Client: What is the target, and where is the site?

Consultant: It is an anti-anti-sigma factor from Paenibacillus. The site is a mostly helical surface with adjoining loops, mixing hydrophobic and polar side chains. Every structure and every effect on binding here comes from calculation, with no measurement behind it.

Client: The target sequence is: MHLQVETVFEESEYTIMLKGLVDYSTIDQFSFHPPEQTSQITLDLSEVEFIDSTGIGTILSVIHYAGERQIGVEFEGLNDATQELFETLGVFKIMEALLRERC

Our starting minibinder, the first reference, is: SEFEKASAKVAKLIEEALEMAPEYIKLPLERILKNIKRHISWIKMLSKYASEENPYVGQIIALIKAETKQLILAYKERKERDEKNNQ

The first step changes binder helix 2 and the following loop: N to M at position 35, R to L at 38 and N to E at 54. N35 grazes target Y24 and T54, R38 meets target I27 and salt-bridges D28, and N54 hydrogen-bonds to target K93's backbone.

Consultant: The variant is predicted to bind more weakly. The pose shifts, with M35 against target Y24, L38 against I27 and G57, and E54 salt-bridging K93. These may not repay the lost polar bonds and binder W42's reduced contact.

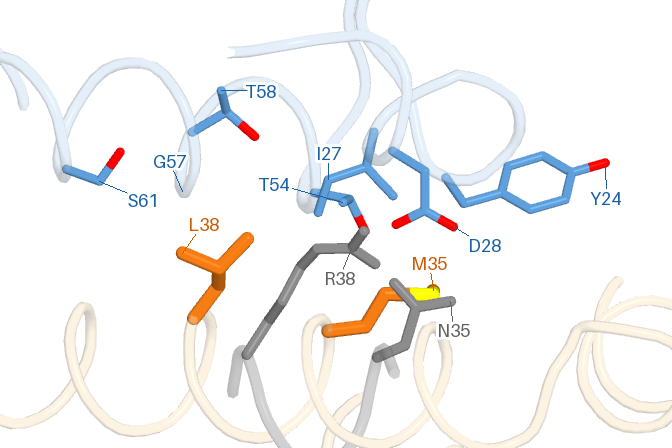
R to L at 38 and N to M at 35 near target Y24, I27 and D28, with old side chains gray, new ones orange and target residues blue. The close-ups each come from a single predicted structure, whose polar contacts are dashed; the text counts only contacts that most of the models share.

Client: Next come M to T at position 45, Y to T at 56 and I to V at 60. M45 lies against target L60, S61 and H64; in helix 3, Y56 covers target G90, K93 and I94, and I60 meets L89 and I94.

Consultant: The calculation strongly disfavors this and finds no reliable pose. Every side chain shrinks, probably costing hydrophobic contact.

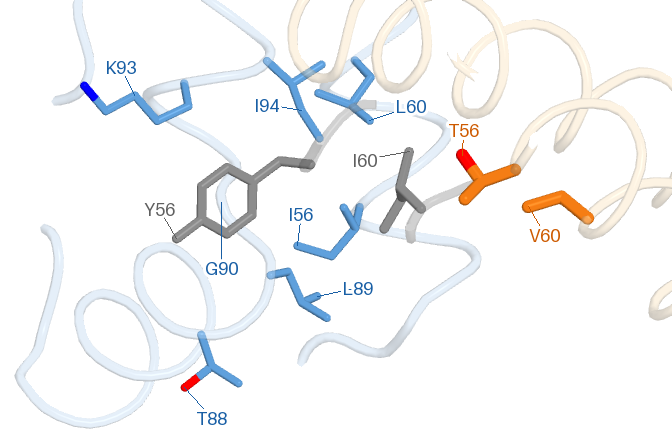
Y to T at 56 and I to V at 60, overlaid on the reference pose near target L89 and I94.

Client: What about R to D at position 31, M to T at 45 and Y to M at 56? R31, in helix 2, rests on target Y24; the others start as before.

Consultant: Predicted binding is much weaker. In a shifted pose, D31 sits near the like-charged target D28, T45 only brushes H64, and M56 skims T88 through G90. Repulsion and looser packing could both contribute.

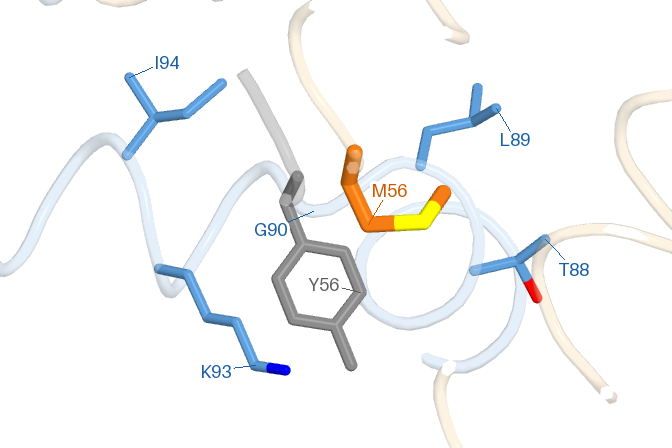
Y to M at 56 beside target T88, L89 and G90.

Client: Now take R to V at position 38, W to Q at 42 and Y to L at 56. Besides R38's salt bridge and Y56's patch, this involves W42, which lies across target T54, G57 and T58.

Consultant: That is predicted to bind far worse, with no dependable placement. Two aromatic rings and a salt bridge go together, so their shares are unknown.

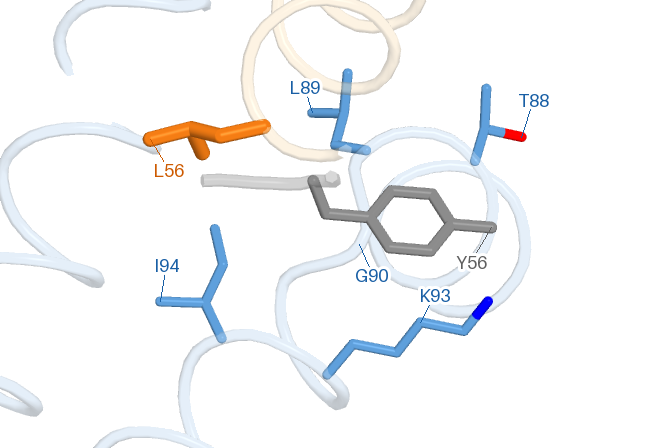
Y to L at 56 near target G90, K93 and I94.

Client: And A to N at position 6, in helix 1? A6 has no steady target contact.

Consultant: Predicted binding is essentially unchanged, and the reference stays. N6 finds no lasting partner either, which likely explains the indifference.

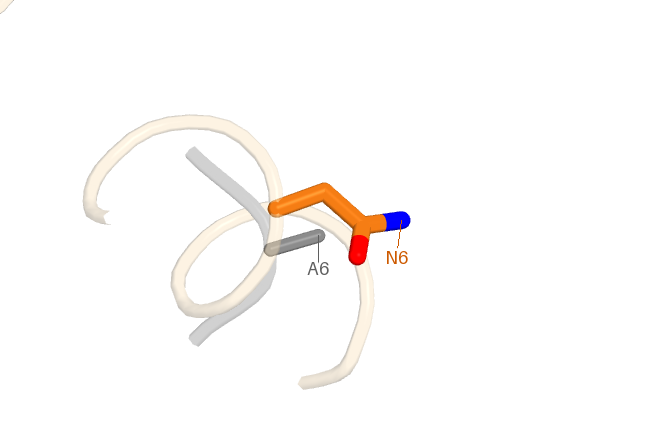
A to N at 6, with no target residue close enough to draw.

Client: How does W to L at position 42 fare alone, replacing the ring over target T54, G57 and T58?

Consultant: It is predicted to weaken binding greatly. L42 keeps only target G57, and despite new hydrogen bonds elsewhere, some neighboring packing fades. Glycine has no side chain, so it leaves a shallow surface that a broad ring probably covers better.

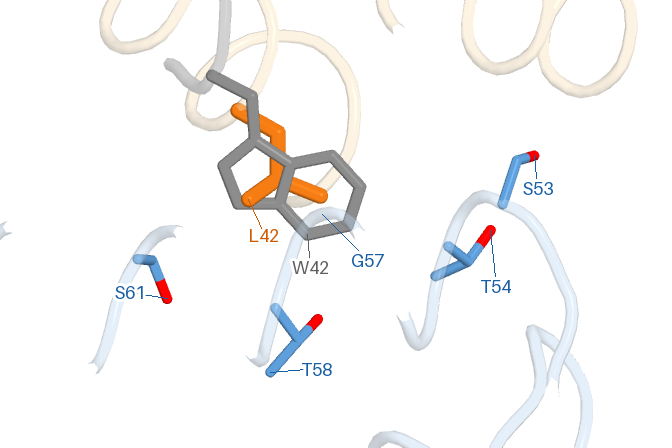
W to L at 42 facing target T54, G57 and T58.

Client: Consider E to D at position 67, in helix 3. E67 hydrogen-bonds to target S53.

Consultant: This is heavily disfavored by the calculation, and no trustworthy pose emerges. The charge is the same, so the shorter side chain may simply fail to reach.

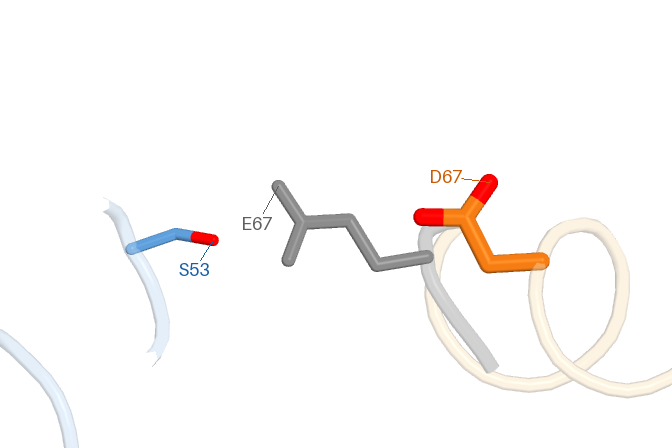
E to D at 67, overlaid on the reference pose near target S53.

Client: Then N to W at position 54? This loop residue touches target K93 and bonds to its backbone.

Consultant: The variant is predicted to bind far more weakly and has no settled position. Tryptophan may be too bulky to reproduce asparagine's close approach.

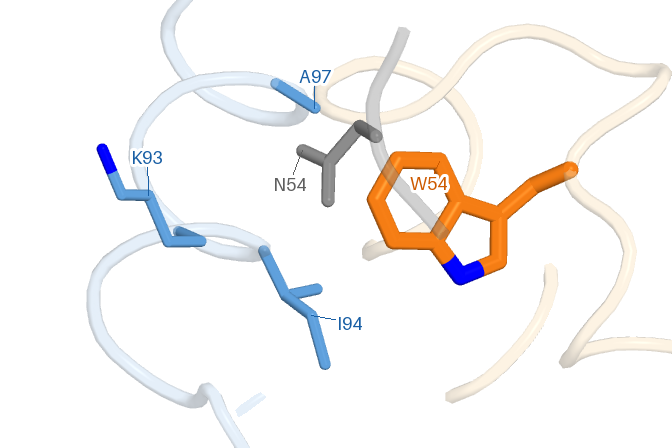
N to W at 54, overlaid on the reference pose near target K93, I94 and A97.

Client: Another step combines R to S at position 38, Y to N at 49 and E to K at 67. R38 pairs with target D28 and E67 with S53. Y49, in helix 2, hydrogen-bonds to target H64 and lies against it, A97 and L98.

Consultant: Much worse binding is predicted, without a credible pose. Separate parts of the interface change at once, so no single change can be blamed.

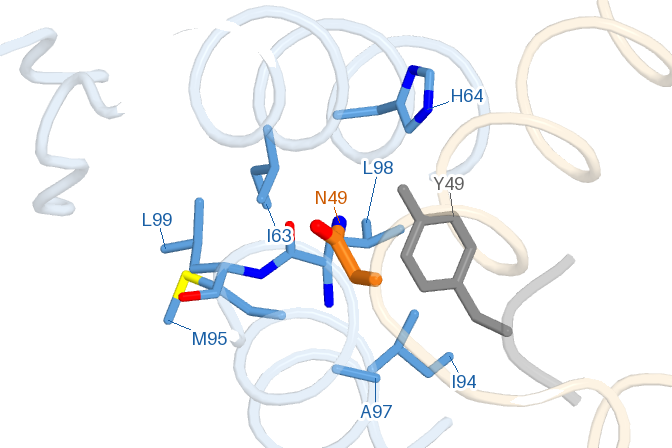
Y to N at 49, overlaid on the reference pose near target H64, A97 and L98.

Client: What of N to H at position 35, H to K at 39 and V to I at 57? N35 grazes target Y24 and T54, H39 in helix 2 grazes T54, and V57 in helix 3 touches target I94.

Consultant: This is predicted to bind more tightly, and all three changes enter the new reference. H35 lies against target Y24 and bonds to its backbone, K39 hydrogen-bonds to T54, and I57 keeps I94. Binder A6 and K9 now reach target T88, and K9 salt-bridges E84, although R31 and R38 lose some packing. Turning marginal contacts into hydrogen bonds plausibly helps, but the credit is shared.

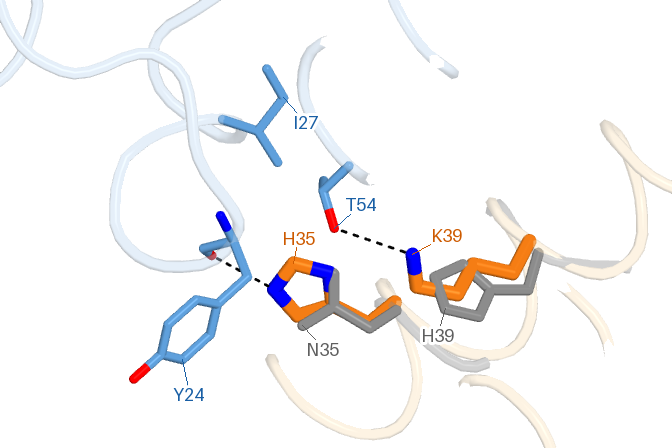
N to H at 35 and H to K at 39 beside target Y24, I27 and T54.

Client: From there, how about Y to R at position 56, where the ring covers target G90, K93 and I94?

Consultant: Predicted binding weakens sharply. R56 bonds to the backbone of target E87 and T88 but leaves K93 and I94, while binder A6 and V10 lose T88. The new bonds apparently cannot replace the ring's packing.

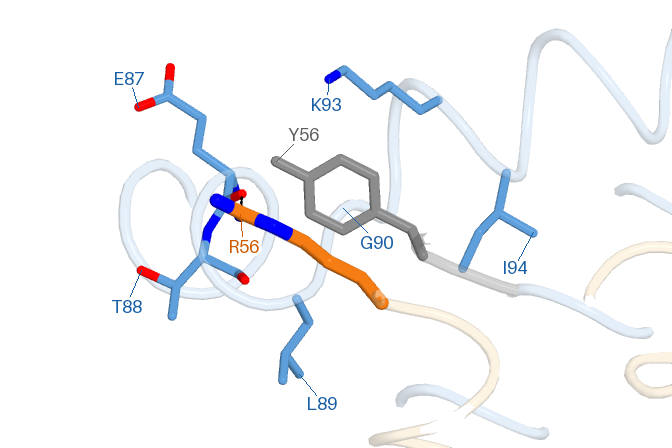
Y to R at 56 among target E87, T88, K93 and I94.

Client: And Y to D at position 49? The tyrosine sits against target H64, A97 and L98.

Consultant: The calculation disfavors it strongly, leaving the pose uncertain. A short, charged side chain probably suits this largely hydrophobic patch poorly.

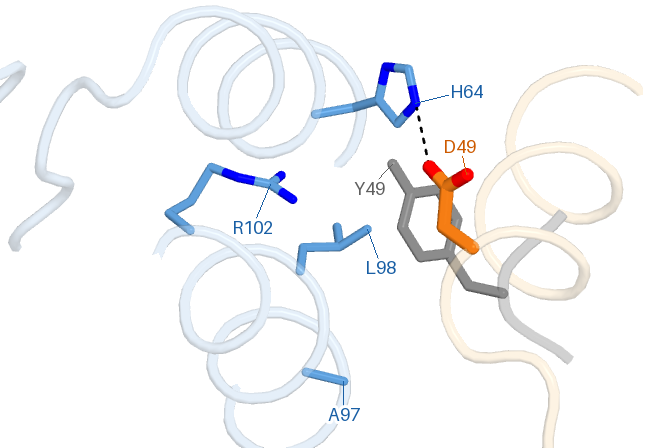
Y to D at 49 near target H64, A97 and L98.

Client: What about Y to K at position 49, starting from those same contacts?

Consultant: It too is predicted to bind far worse, with no reliable arrangement. Since either charge fares badly, losing the ring may be the common cost.

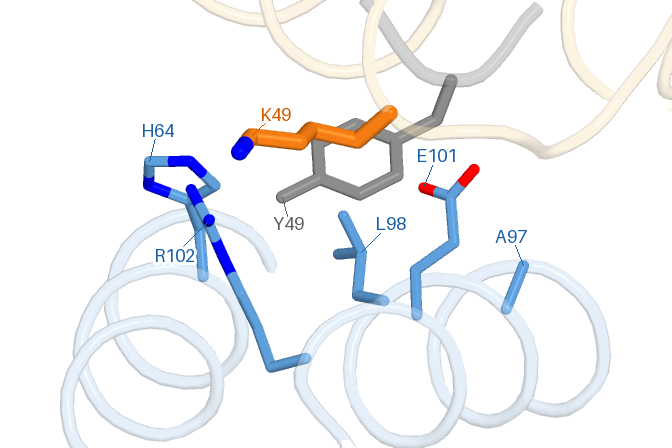
Y to K at 49 near target H64, L98 and R102.

Client: Next are K to E at position 9, Y to R at 49 and Y to M at 56. K9 salt-bridges target E84 and touches T88, and both tyrosines occupy their usual patches.

Consultant: These are predicted to weaken binding severely, and the placement is unresolved. E9 could repel target E84, but the missing rings might suffice.

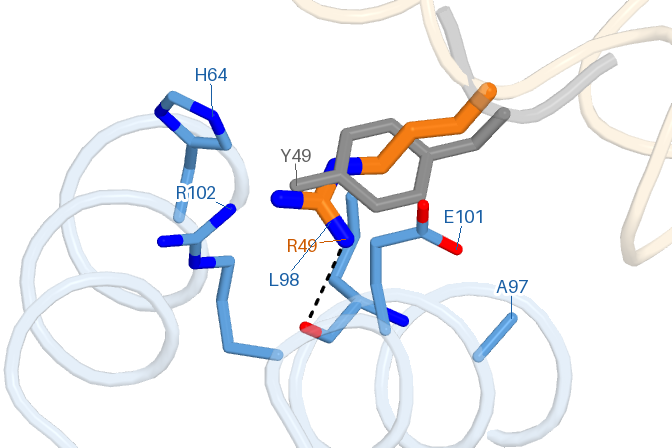
Y to R at 49 near target H64, A97, L98 and E101.

Client: Suppose Y to R at position 49 comes alone, replacing the ring against target H64, A97 and L98.

Consultant: Binding is still predicted to be far weaker. R49 touches target L98 and bonds to the A97 and L98 backbone, but loses H64 and approaches the positive R102. That repulsion probably adds to the cost of losing the ring.

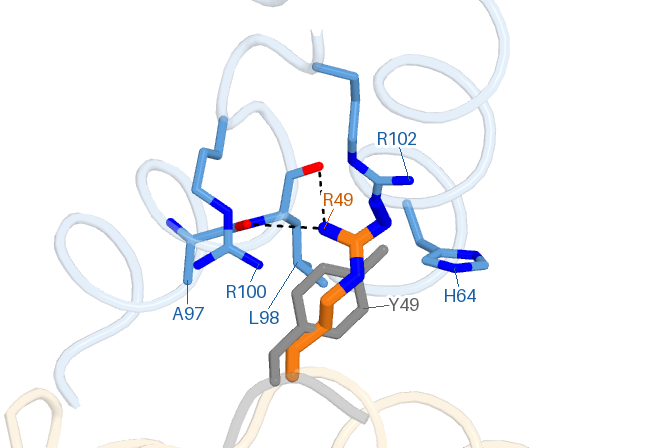
Y to R at 49 beside target A97, L98 and R102.

Client: How about Y to V at position 56, again over target G90, K93 and I94?

Consultant: It is predicted to bind worse, though less drastically than arginine there. V56 keeps target G90 and K93 but misses I94, and binder N54 loses its backbone bond. Valine seems to preserve only part of the ring's coverage.

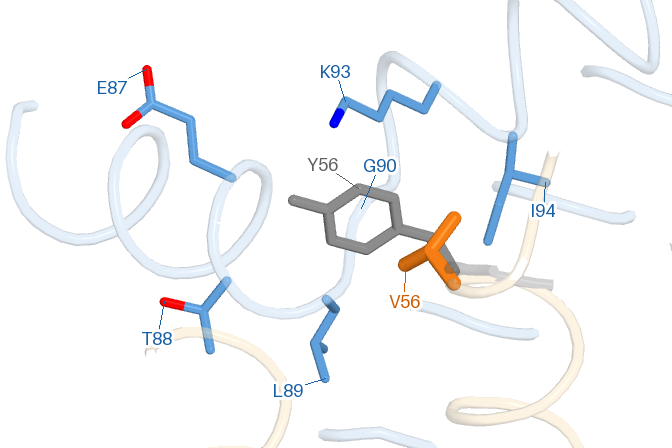
Y to V at 56 near target G90, K93 and I94.

Client: Now Y to W at position 24, Y to N at 56 and E to Q at 67. Binder Y24, in helix 1, touches the target's own Y24; Y56 covers its patch, and E67 bonds to target S53.

Consultant: The calculation is strongly against this combination and gives no dependable pose. Losing Y56 fits the earlier pattern, but the other changes cannot be judged separately.

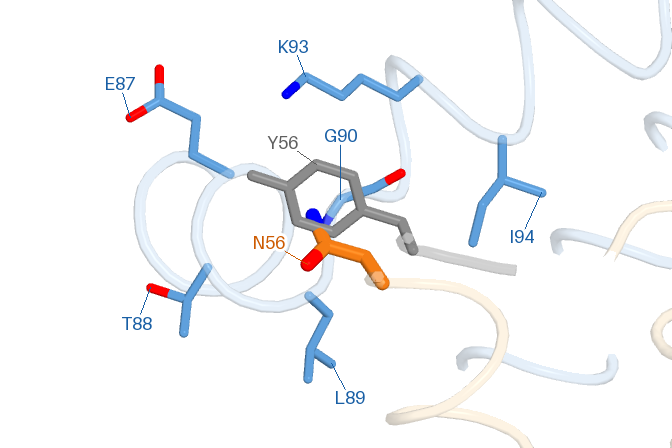
Y to N at 56 near target G90, K93 and I94.

Client: What happens with H to N at position 35, K to I at 39 and S to G at 51? H35 bonds to target Y24's backbone, K39 to target T54, and loop residue S51 has no steady partner.

Consultant: The variant is predicted to bind much more weakly. The pose moves: N35 touches target T54, I39 brushes S53, and G51 stays clear. Both hydrogen bonds vanish, along with the A6 and K9 contacts, probably outweighing new packing elsewhere.

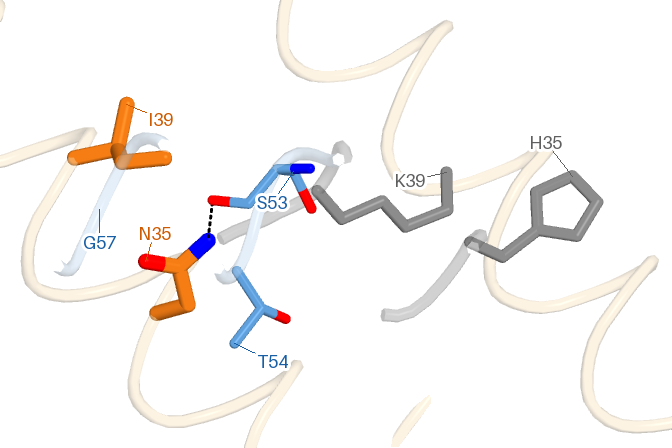
H to N at 35 and K to I at 39 near target S53, T54 and G57, with the old binder overlaid on the new pose.

Client: And A to N at position 6 on this reference, where A6 touches target T88?

Consultant: That is predicted to strengthen binding, and it joins the reference. N6 keeps target T88 and hydrogen-bonds to the E87 backbone. The same change made no difference earlier, probably because this position was not yet against the target.

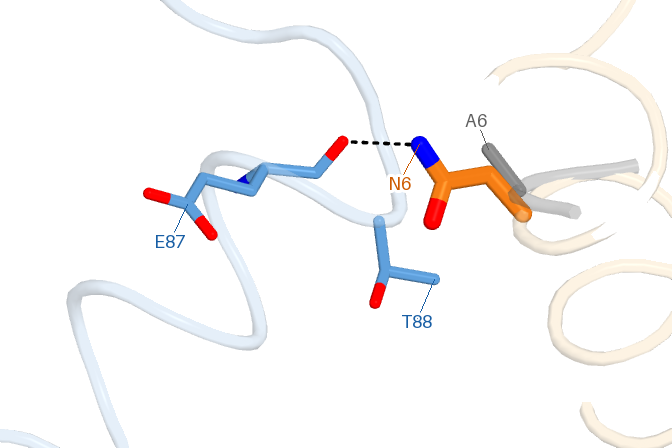
A to N at 6 beside target E87 and T88.

Client: Which design is best overall?

Consultant: That one, carrying N6, H35, K39 and I57. It is predicted to bind far better than the start, with a confidently modelled interface. Its sequence is: SEFEKNSAKVAKLIEEALEMAPEYIKLPLERILKHIKRKISWIKMLSKYASEENPYIGQIIALIKAETKQLILAYKERKERDEKNNQ

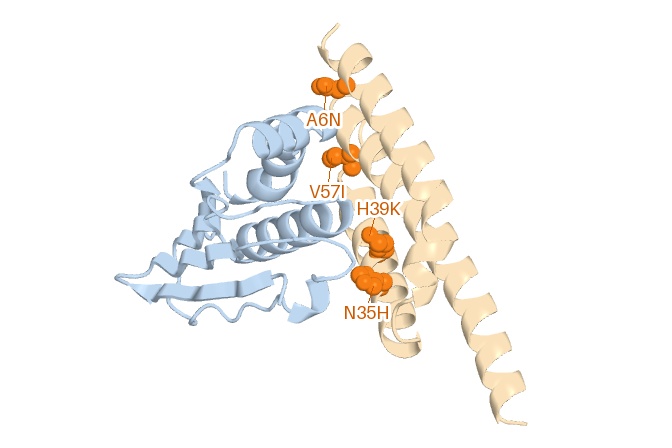
The whole final complex, target pale blue and binder pale orange, with side chains that differ from the start as orange spheres.

Client: So what does this target want from a binder?

Consultant: The predictions favor broad aromatic side chains at the center: binder W42 over target G57, Y49 against H64, A97 and L98, and Y56 across L89, G90, K93 and I94. Hydrophobic M45, I57 and I60 fill in around them, though they were changed only in combinations.

At the edges, they favor polar side chains of suitable reach: binder N6 to target E87's backbone, N54 to K93's backbone and E67 to S53, with H35 to Y24's backbone and K39 to T54 supported as part of a group. In the model, positive binder residues meet the target's acids, K9 at E84 and R31 and R38 at D28.

They disfavor shrinking the central rings, putting charges at binder positions 49 or 56, shortening E67 and putting tryptophan at 54. Acids facing target D28 or E84 also look risky, although that evidence comes only from combined changes.